The target is a P-II family nitrogen regulator from a Bacillota bacterium: MGYNAVFVVLPRGTAEHVMNVAKEAGAQGGTILLARGTGAQEAKTFLGLTVDIAKEVLFVLIDEKDTERILKAIVEAGHLEKPGTGIAFVMSVDKTVGLITRDSIKPVNE

The starting binder is a 72-residue miniprotein: SLRLELPVTKRQKKVVKELQEEAKNSDDVEEVGKKFVSKAVEEGDLRLAAILYAAYIGLINDDVEVVFKDEN

A model of the two together, with the target as the first chain:
């Protein structure tokens, strides 16, 4: 009856592919943010120095009934089962208004 | 542990601070987070929704630190 907002932290260069997989599986809307970050894998540095690594954040809205299926597709596409590749969070949201399709949104990118 | 740095506009940072302040005064941080994220989604501002979601994650998850930096 409602939607879930899914937030995925991904390696640089992978979010567009994972977004496309999610959209093909039926995700309603989404965006990609650029980020920097350090995780457990990146925290291992020579001489104890921490290195910030470019990350991408994928945010998608998924109909509650489709969330388990689409999340599985996201996990596979982003290789999130491998330790240190990324992490996904899921939150229920009460209601979505606005984005019907990308084709309905005027004009900046067509 | 995970640390995320997200660039944000001044407007987005103001709304993040509103969420953080309301959460400090609430017994139900999850409800505050859902309210802010849902409102941004209802307004069609998915980038703000994602930023507010990140702020919420940083509040509830001790293993995640989220820092918001001015976008220039």

The site is a largely hydrophobic face of the target's β-sheet, including Phe7, Leu33, Phe59, Phe89 and Met91. The binder lays its second and third helices across it, while its first strand pairs with target Arg36 and Thr38. Every structure here is modelled, and every effect comes from a computed assessment of the interface, with nothing measured. All edits are to the binder.

Could E42D/A54I give the binder a tighter hold? Its Glu42 has no steady partner, and Ala54, in the third helix, rests against target Phe7. No, the predicted hold is far looser. Asp42 meets target Thr96 and Ile54 stays against Phe7, but binder Glu5 stops leaning on target Arg36. A branched side chain may be too bulky at 54, though the edits cannot be separated.

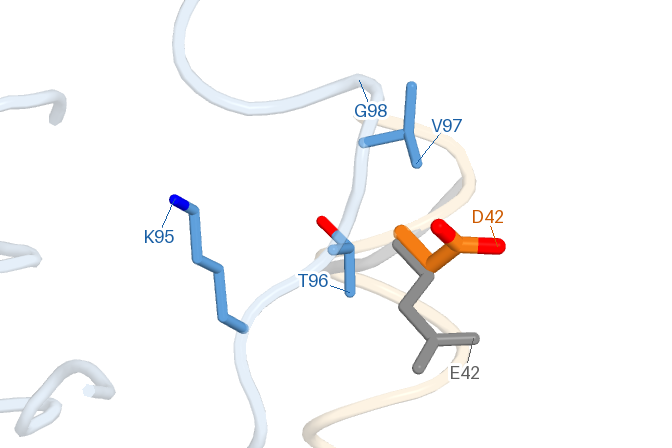
E42D near target Lys95, Thr96, Val97 and Gly98, with the old side chain gray, the new one orange and the target's residues blue. In every panel, a dashed line is a polar contact in that particular model; the discussion ignores those that don't recur across predictions.

Is V41I/D70L neutral for binding? Binder Val41, in the second helix, touches target Leu61, while Asp70 has no steady contact. No, it is predicted to help, and this becomes the best design so far. Ile41 reaches target Val93 as well as Leu61, so its extra carbon plausibly fills a hydrophobic gap. Leu70 gains no partner, although an indirect contribution remains possible.

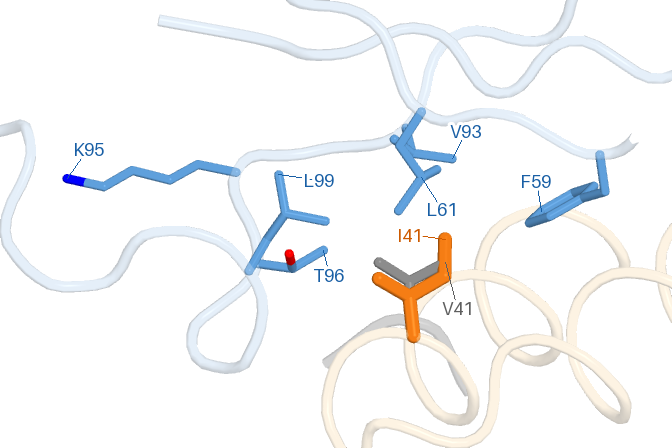
V41I among target Phe59, Leu61 and Val93.

Suppose we introduce E42Q/D63G, where binder Glu42 now grazes target Val97 and Gly98, and Asp63 sits in a loop without a partner. Is binding predicted to drop? No, it is predicted to stay about level, and the edits are left behind. Gln42 only brushes target Thr96 through Gly98, and Gly63 finds no contact, so neither negative charge seems important.

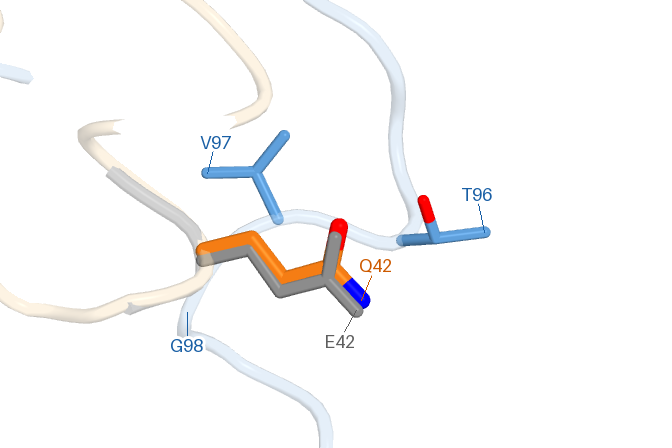
E42Q beside target Thr96, Val97 and Gly98.

Would a colleague be right to expect poorer binding from L46R/Y53R? Binder Leu46 covers target Gly29 through Thr31. Tyr53 nestles among target Ala5, Phe7, Phe59, Phe89 and Met91, and hydrogen-bonds to the backbone there. Yes, predicted binding is far poorer, and the model cannot place the binder reliably. Burying arginine's charge in that hydrophobic pocket is a likely cost, though Arg46 may share the blame.

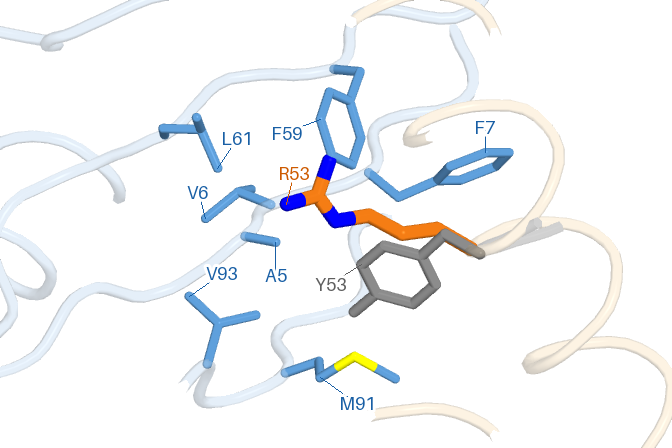
Y53R, overlaid on the earlier pose, near target Ala5, Phe7, Phe59 and Met91.

Might A49M/Y53I tighten the grip? Binder Ala49 touches target Phe59, one helical turn from Tyr53 in its pocket. No, the modelled grip is much weaker. Met49 adds target Leu61, but binder Ile41 loses it, and Ile53 keeps only target Phe7 and Phe59, with no hydrogen bonds. Isoleucine is probably too short for the pocket, and methionine may crowd its neighbour.

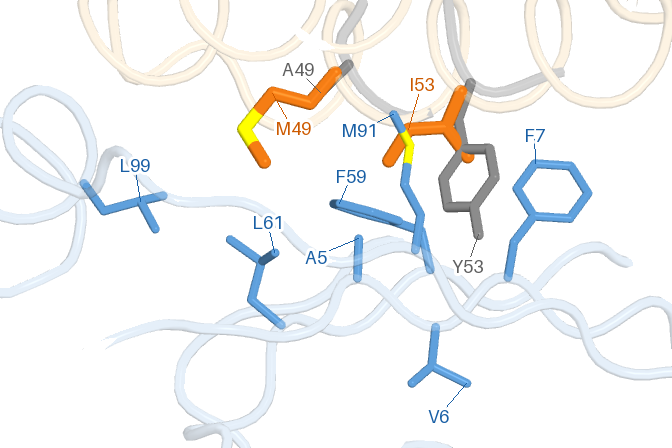
Y53I and A49M with target Phe7, Phe59, Leu61 and Met91.

Does L6V/G33K/K34L leave binding unchanged? Binder Leu6 lies against target Ala35, Gly33 skims target Met91, and Lys34 touches Met91 and hydrogen-bonds to target Ser92. No, it is predicted to be very harmful, and no dependable pose emerges. Leucine's side chain cannot make that hydrogen bond, and lysine may not fit where glycine sat, but these remain guesses.

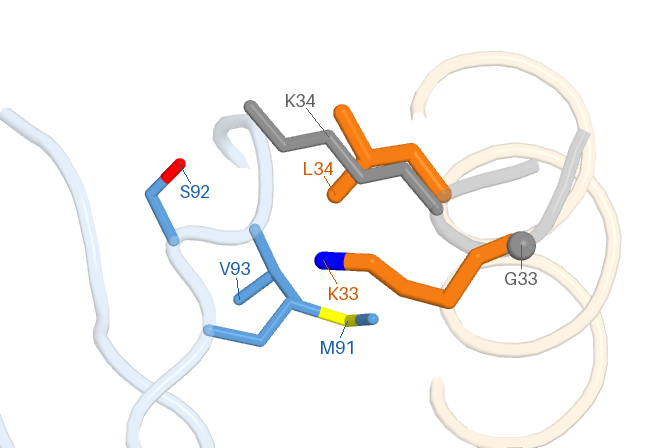
K34L and G33K, overlaid on the earlier pose, beside target Met91, Ser92 and Val93.

Assume L46K/Y53R/I57L, changing the binder's cover for target Gly29 through Thr31, its pocket tyrosine, and Ile57, which meets target Phe7 and Phe89. Should binding fall? Yes, it is predicted to fall steeply, leaving the binder's placement uncertain. Positive charges again replace two residues on a largely nonpolar surface, which probably obscures any effect of the mild edit at 57.

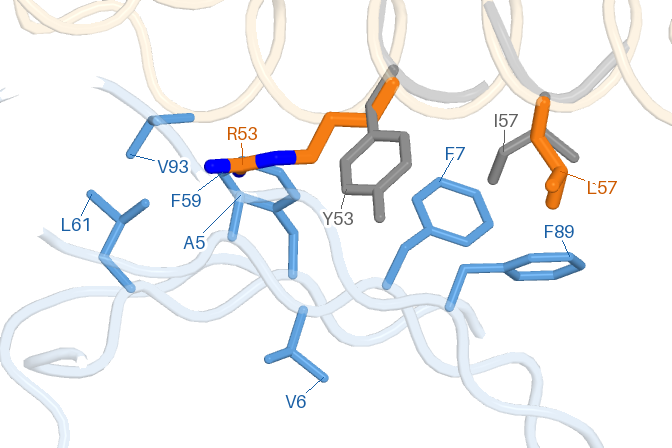
Y53R and I57L, overlaid on the earlier pose, near target Phe7, Phe59 and Phe89.

Is it true that A49W/Y53M is predicted to bind more poorly than the best design so far? These edits replace the binder's alanine against target Phe59 and its tyrosine in the adjoining pocket. Yes, predicted binding is far poorer, with no trustworthy pose. Tryptophan may overfill the alanine's space, and methionine gives up the tyrosine's hydroxyl; this variant alone cannot say which matters.

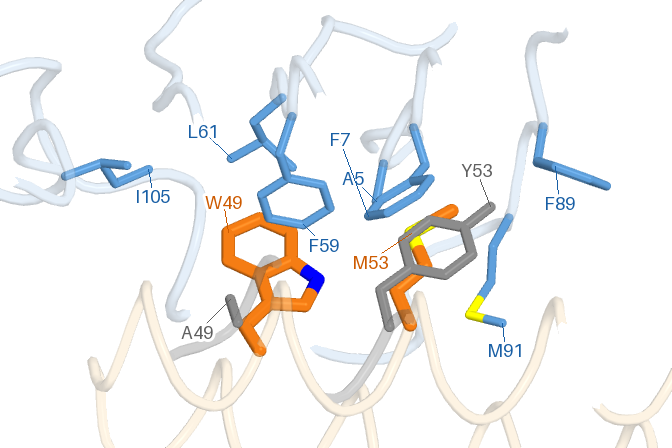
Y53M and A49W near target Phe7, Phe59, Leu61 and Met91.

Could L2M/R47E strengthen the hold? Binder Leu2 lightly brushes target Val9, Thr38, Gly39 and Ile87. Arg47 lies over target Thr31 and Leu33 and hydrogen-bonds to the Ile32 backbone. No, the predicted hold is similar, and neither edit is kept. Glu47 retains only Leu33, while Met2 settles against Ile87, and binder Leu6 and Ile41 gain target Leu33 and Phe59, respectively. Either the hydrogen bond matters little or the gains offset it.

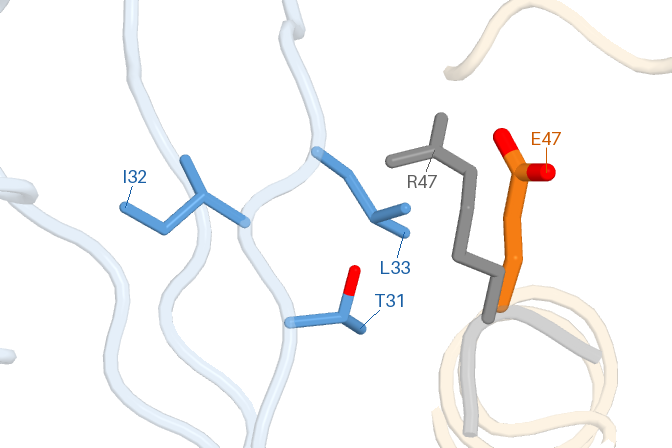
R47E beside target Thr31, Ile32 and Leu33.

Is G33A/I41K/Y56F a neutral change? Binder Gly33 grazes target Met91, Tyr56 presses against it, and Ile41 spans target Leu61 and Val93. No, it is computed to be severely detrimental, and the docking becomes unreliable. Lysine at a hydrophobic contact is the leading suspect, though the other edits are not cleared.

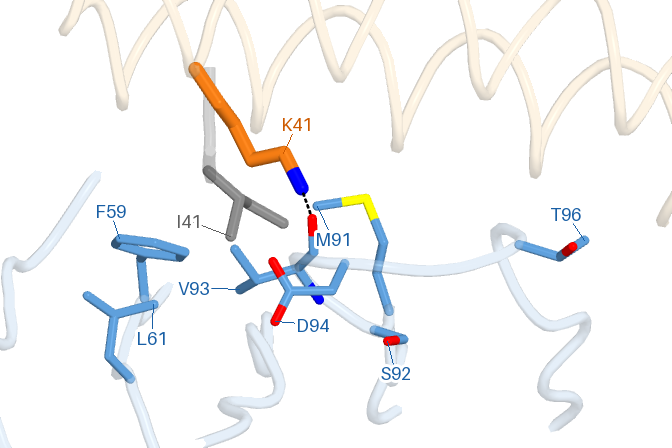
I41K near target Phe59, Leu61, Met91 and Val93.

With E5M/A50E, is binding expected to decline? Binder Glu5 pairs its backbone with target Arg36 and leans on that residue, close to the like-charged target Asp52. Ala50 sits against target Leu33 and Phe59. Yes, the predicted decline is large. Met5 keeps only the backbone pairing. Glu50 touches more of the target, adding Phe7, Thr31 and Val57, but a carboxylate stripped of its water probably costs more than those contacts repay.

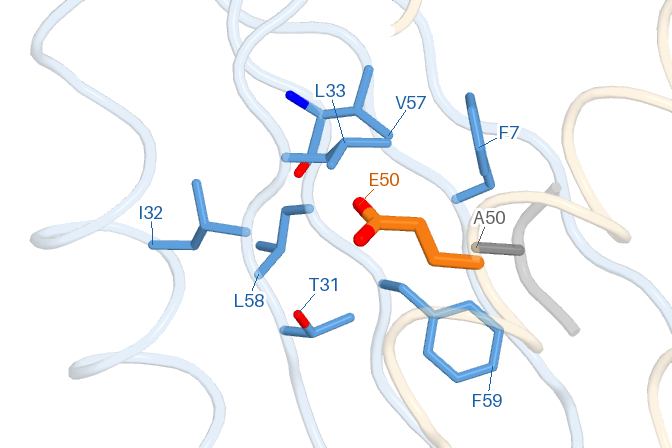
A50E among target Phe7, Thr31, Leu33, Val57 and Phe59.

A colleague expects L2F/Y53M/V64I to weaken binding; do you agree? Binder Leu2 only skims the target around Val9 and Thr38, Tyr53 occupies the pocket, and Val64, in the second strand, grazes target Phe89. No, predicted binding is stronger, making this the best design so far. Phe2 rests on Val9 and Thr38, and Ile64 on Phe89. Met53 loses the hydrogen bonds but keeps the pocket contacts and also lies against target Val90. Better hydrophobic filling is the likely reason, with no single edit isolated. Since methionine can work here, Trp49 looks the likelier problem in A49W/Y53M.

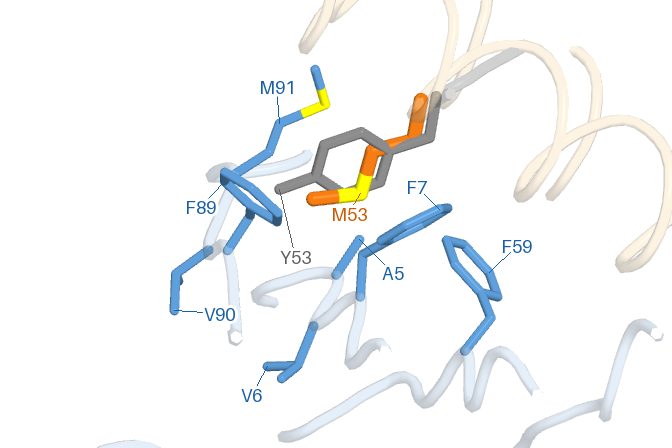
Y53M among target Ala5, Phe7, Phe59, Phe89, Val90 and Met91.

Might L6I/E18R secure a firmer hold? Binder Leu6 contacts target Ala35, and Glu18, in the first helix, has no steady partner. No, the modelled hold is comparable, so we keep the previous design. Ile6 merely brushes target Leu33 and Ala35, and Arg18 stays unengaged, suggesting some tolerance at this edge.

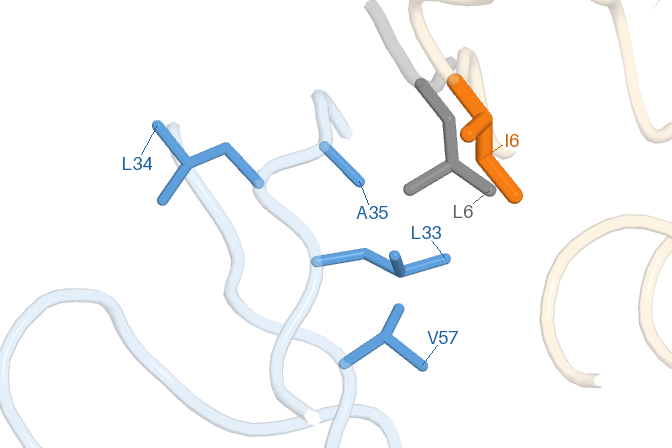
L6I near target Leu33, Leu34, Ala35 and Val57.

Is E31A/E43N neutral? Both glutamates belong to the binder's second helix, and neither steadily touches the target. Yes, it is predicted to be about neutral, and is not carried forward. The replacements make no lasting contact either, which probably explains the indifference.

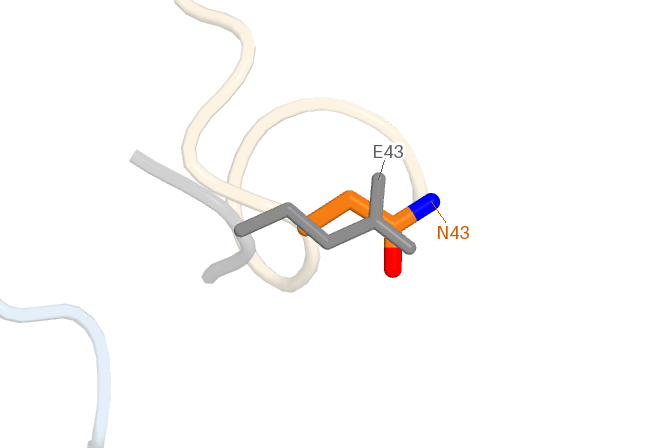
E43N, with no target residue close enough to draw.

Imagine K34R/E42I/A54R, where binder Lys34 touches target Ser92, Glu42 has no steady partner, and Ala54 faces target Phe7. Does predicted binding drop? Yes, sharply. Arg34 hydrogen-bonds to Ser92 and reaches target Val93 and Asp94, and Ile42 meets target Val97 and Ile100. However, Arg54 puts a large, charged side chain against Phe7, and binder Arg47 loses target Thr31 and Ile32. As with isoleucine, crowding at 54 may be responsible.

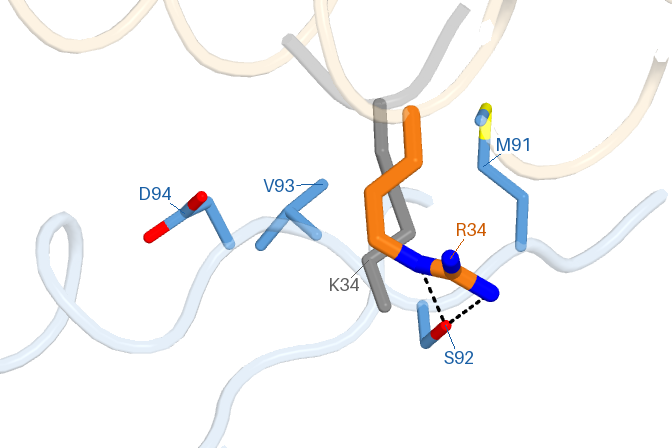
K34R beside target Met91, Ser92, Val93 and Asp94.

Would you side with someone who expects L4Y/E5R to bind less well? Binder Leu4 lies against target Phe7 and Val9, and Glu5 sits by target Arg36 and Asp52. Yes, predicted binding is weaker. Arg5 keeps the backbone pairing and forms a salt bridge with Asp52, but now has a like charge near Arg36. Tyr4 trades Phe7 for target Gly37, and binder Phe2 loses target Thr38. Poorer packing along the strand may outweigh the salt bridge.

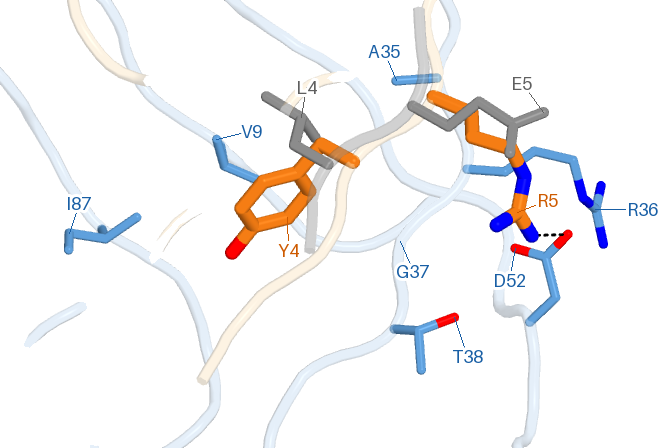
L4Y and E5R near target Val9, Arg36, Gly37, Thr38 and Asp52.

Could L4E/V37A/E42R improve the grip? Binder Leu4 covers target Phe7 and Val9, Val37 meets target Met91, and Glu42 lacks a steady contact. No, the predicted grip is far looser. Glu4 has no lasting partner, Ala37 hardly reaches Met91, and Arg42 only grazes target Asp94 and Thr96. The binder shifts, losing its backbone bonds to target Arg36 and Thr38, so Leu4 may help anchor the strand.

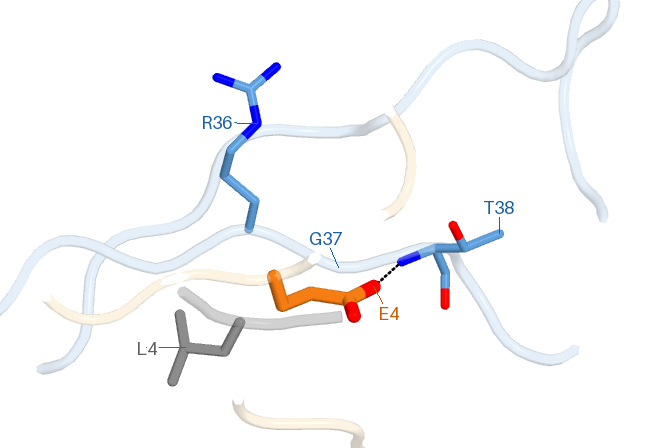
L4E near target Arg36, Gly37 and Thr38, with the old binder overlaid on the new pose.

Does L4W/V37L/A50F leave predicted affinity as it was? The original binder residues touch target Phe7 and Val9, Met91, and Leu33 and Phe59, respectively. No, it is predicted to do great harm, and the model finds no convincing placement. All three replacements are hydrophobic but larger, and together they probably overfill the interface.

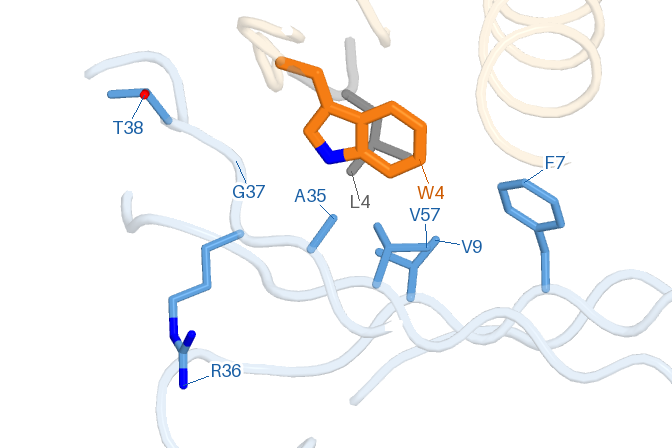
L4W near target Phe7, Val9, Ala35 and Val57.

Assume R3Y/E30N/A50K. Binder Arg3 pairs its backbone with target Thr38, Glu30 has no steady partner, and Ala50 lies against target Leu33 and Phe59. Should binding fall? Yes, the predicted fall is large, and the pose is uncertain. Tyrosine could in principle keep a backbone bond, so suspicion falls on Lys50, since every variant with a larger residue there fares badly.

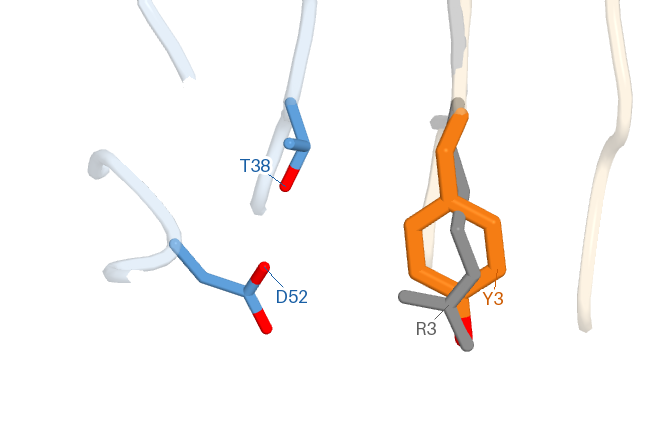
R3Y, overlaid on the earlier pose, near target Thr38 and Asp52.

The best design overall carries L2F/V41I/Y53M/V64I/D70L and is predicted to bind far better than the start, with a confidently modelled interface: SFRLELPVTKRQKKVVKELQEEAKNSDDVEEVGKKFVSKAIEEGDLRLAAILMAAYIGLINDDIEVVFKLEN

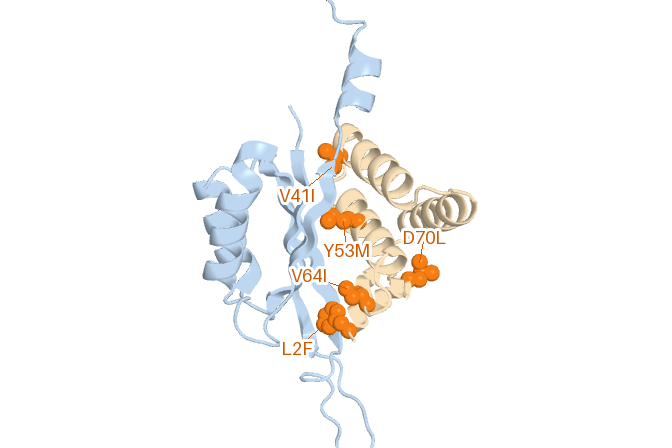
The final complex, with the target pale blue, the binder pale orange and the side chains that differ from the start as orange spheres.

What, then, does this target want? The predictions favor a close hydrophobic fit across its sheet. At the centre, binder position 53 should fill the pocket around target Phe7, Phe59, Phe89 and Met91, as methionine or tyrosine does. Binder Val37, Leu46, Tyr56 and Ile57 surround it, and the improved variants bring Ile41 against target Leu61 and Val93, Ile64 against Phe89, and Phe2 against Val9 and Thr38. The binder's first strand should keep its backbone pairing with target Arg36 and Thr38, with leucine at 4.

The predictions also favor keeping alanine at binder positions 49, 50 and 54, and avoiding charges at 4, 41, 46 and 53, although these lessons all come from combined edits. Peripheral positions such as 18, 31, 43 and 63 appear forgiving. Added contacts appear worthwhile when they fill existing space without crowding a neighbour or burying a charge.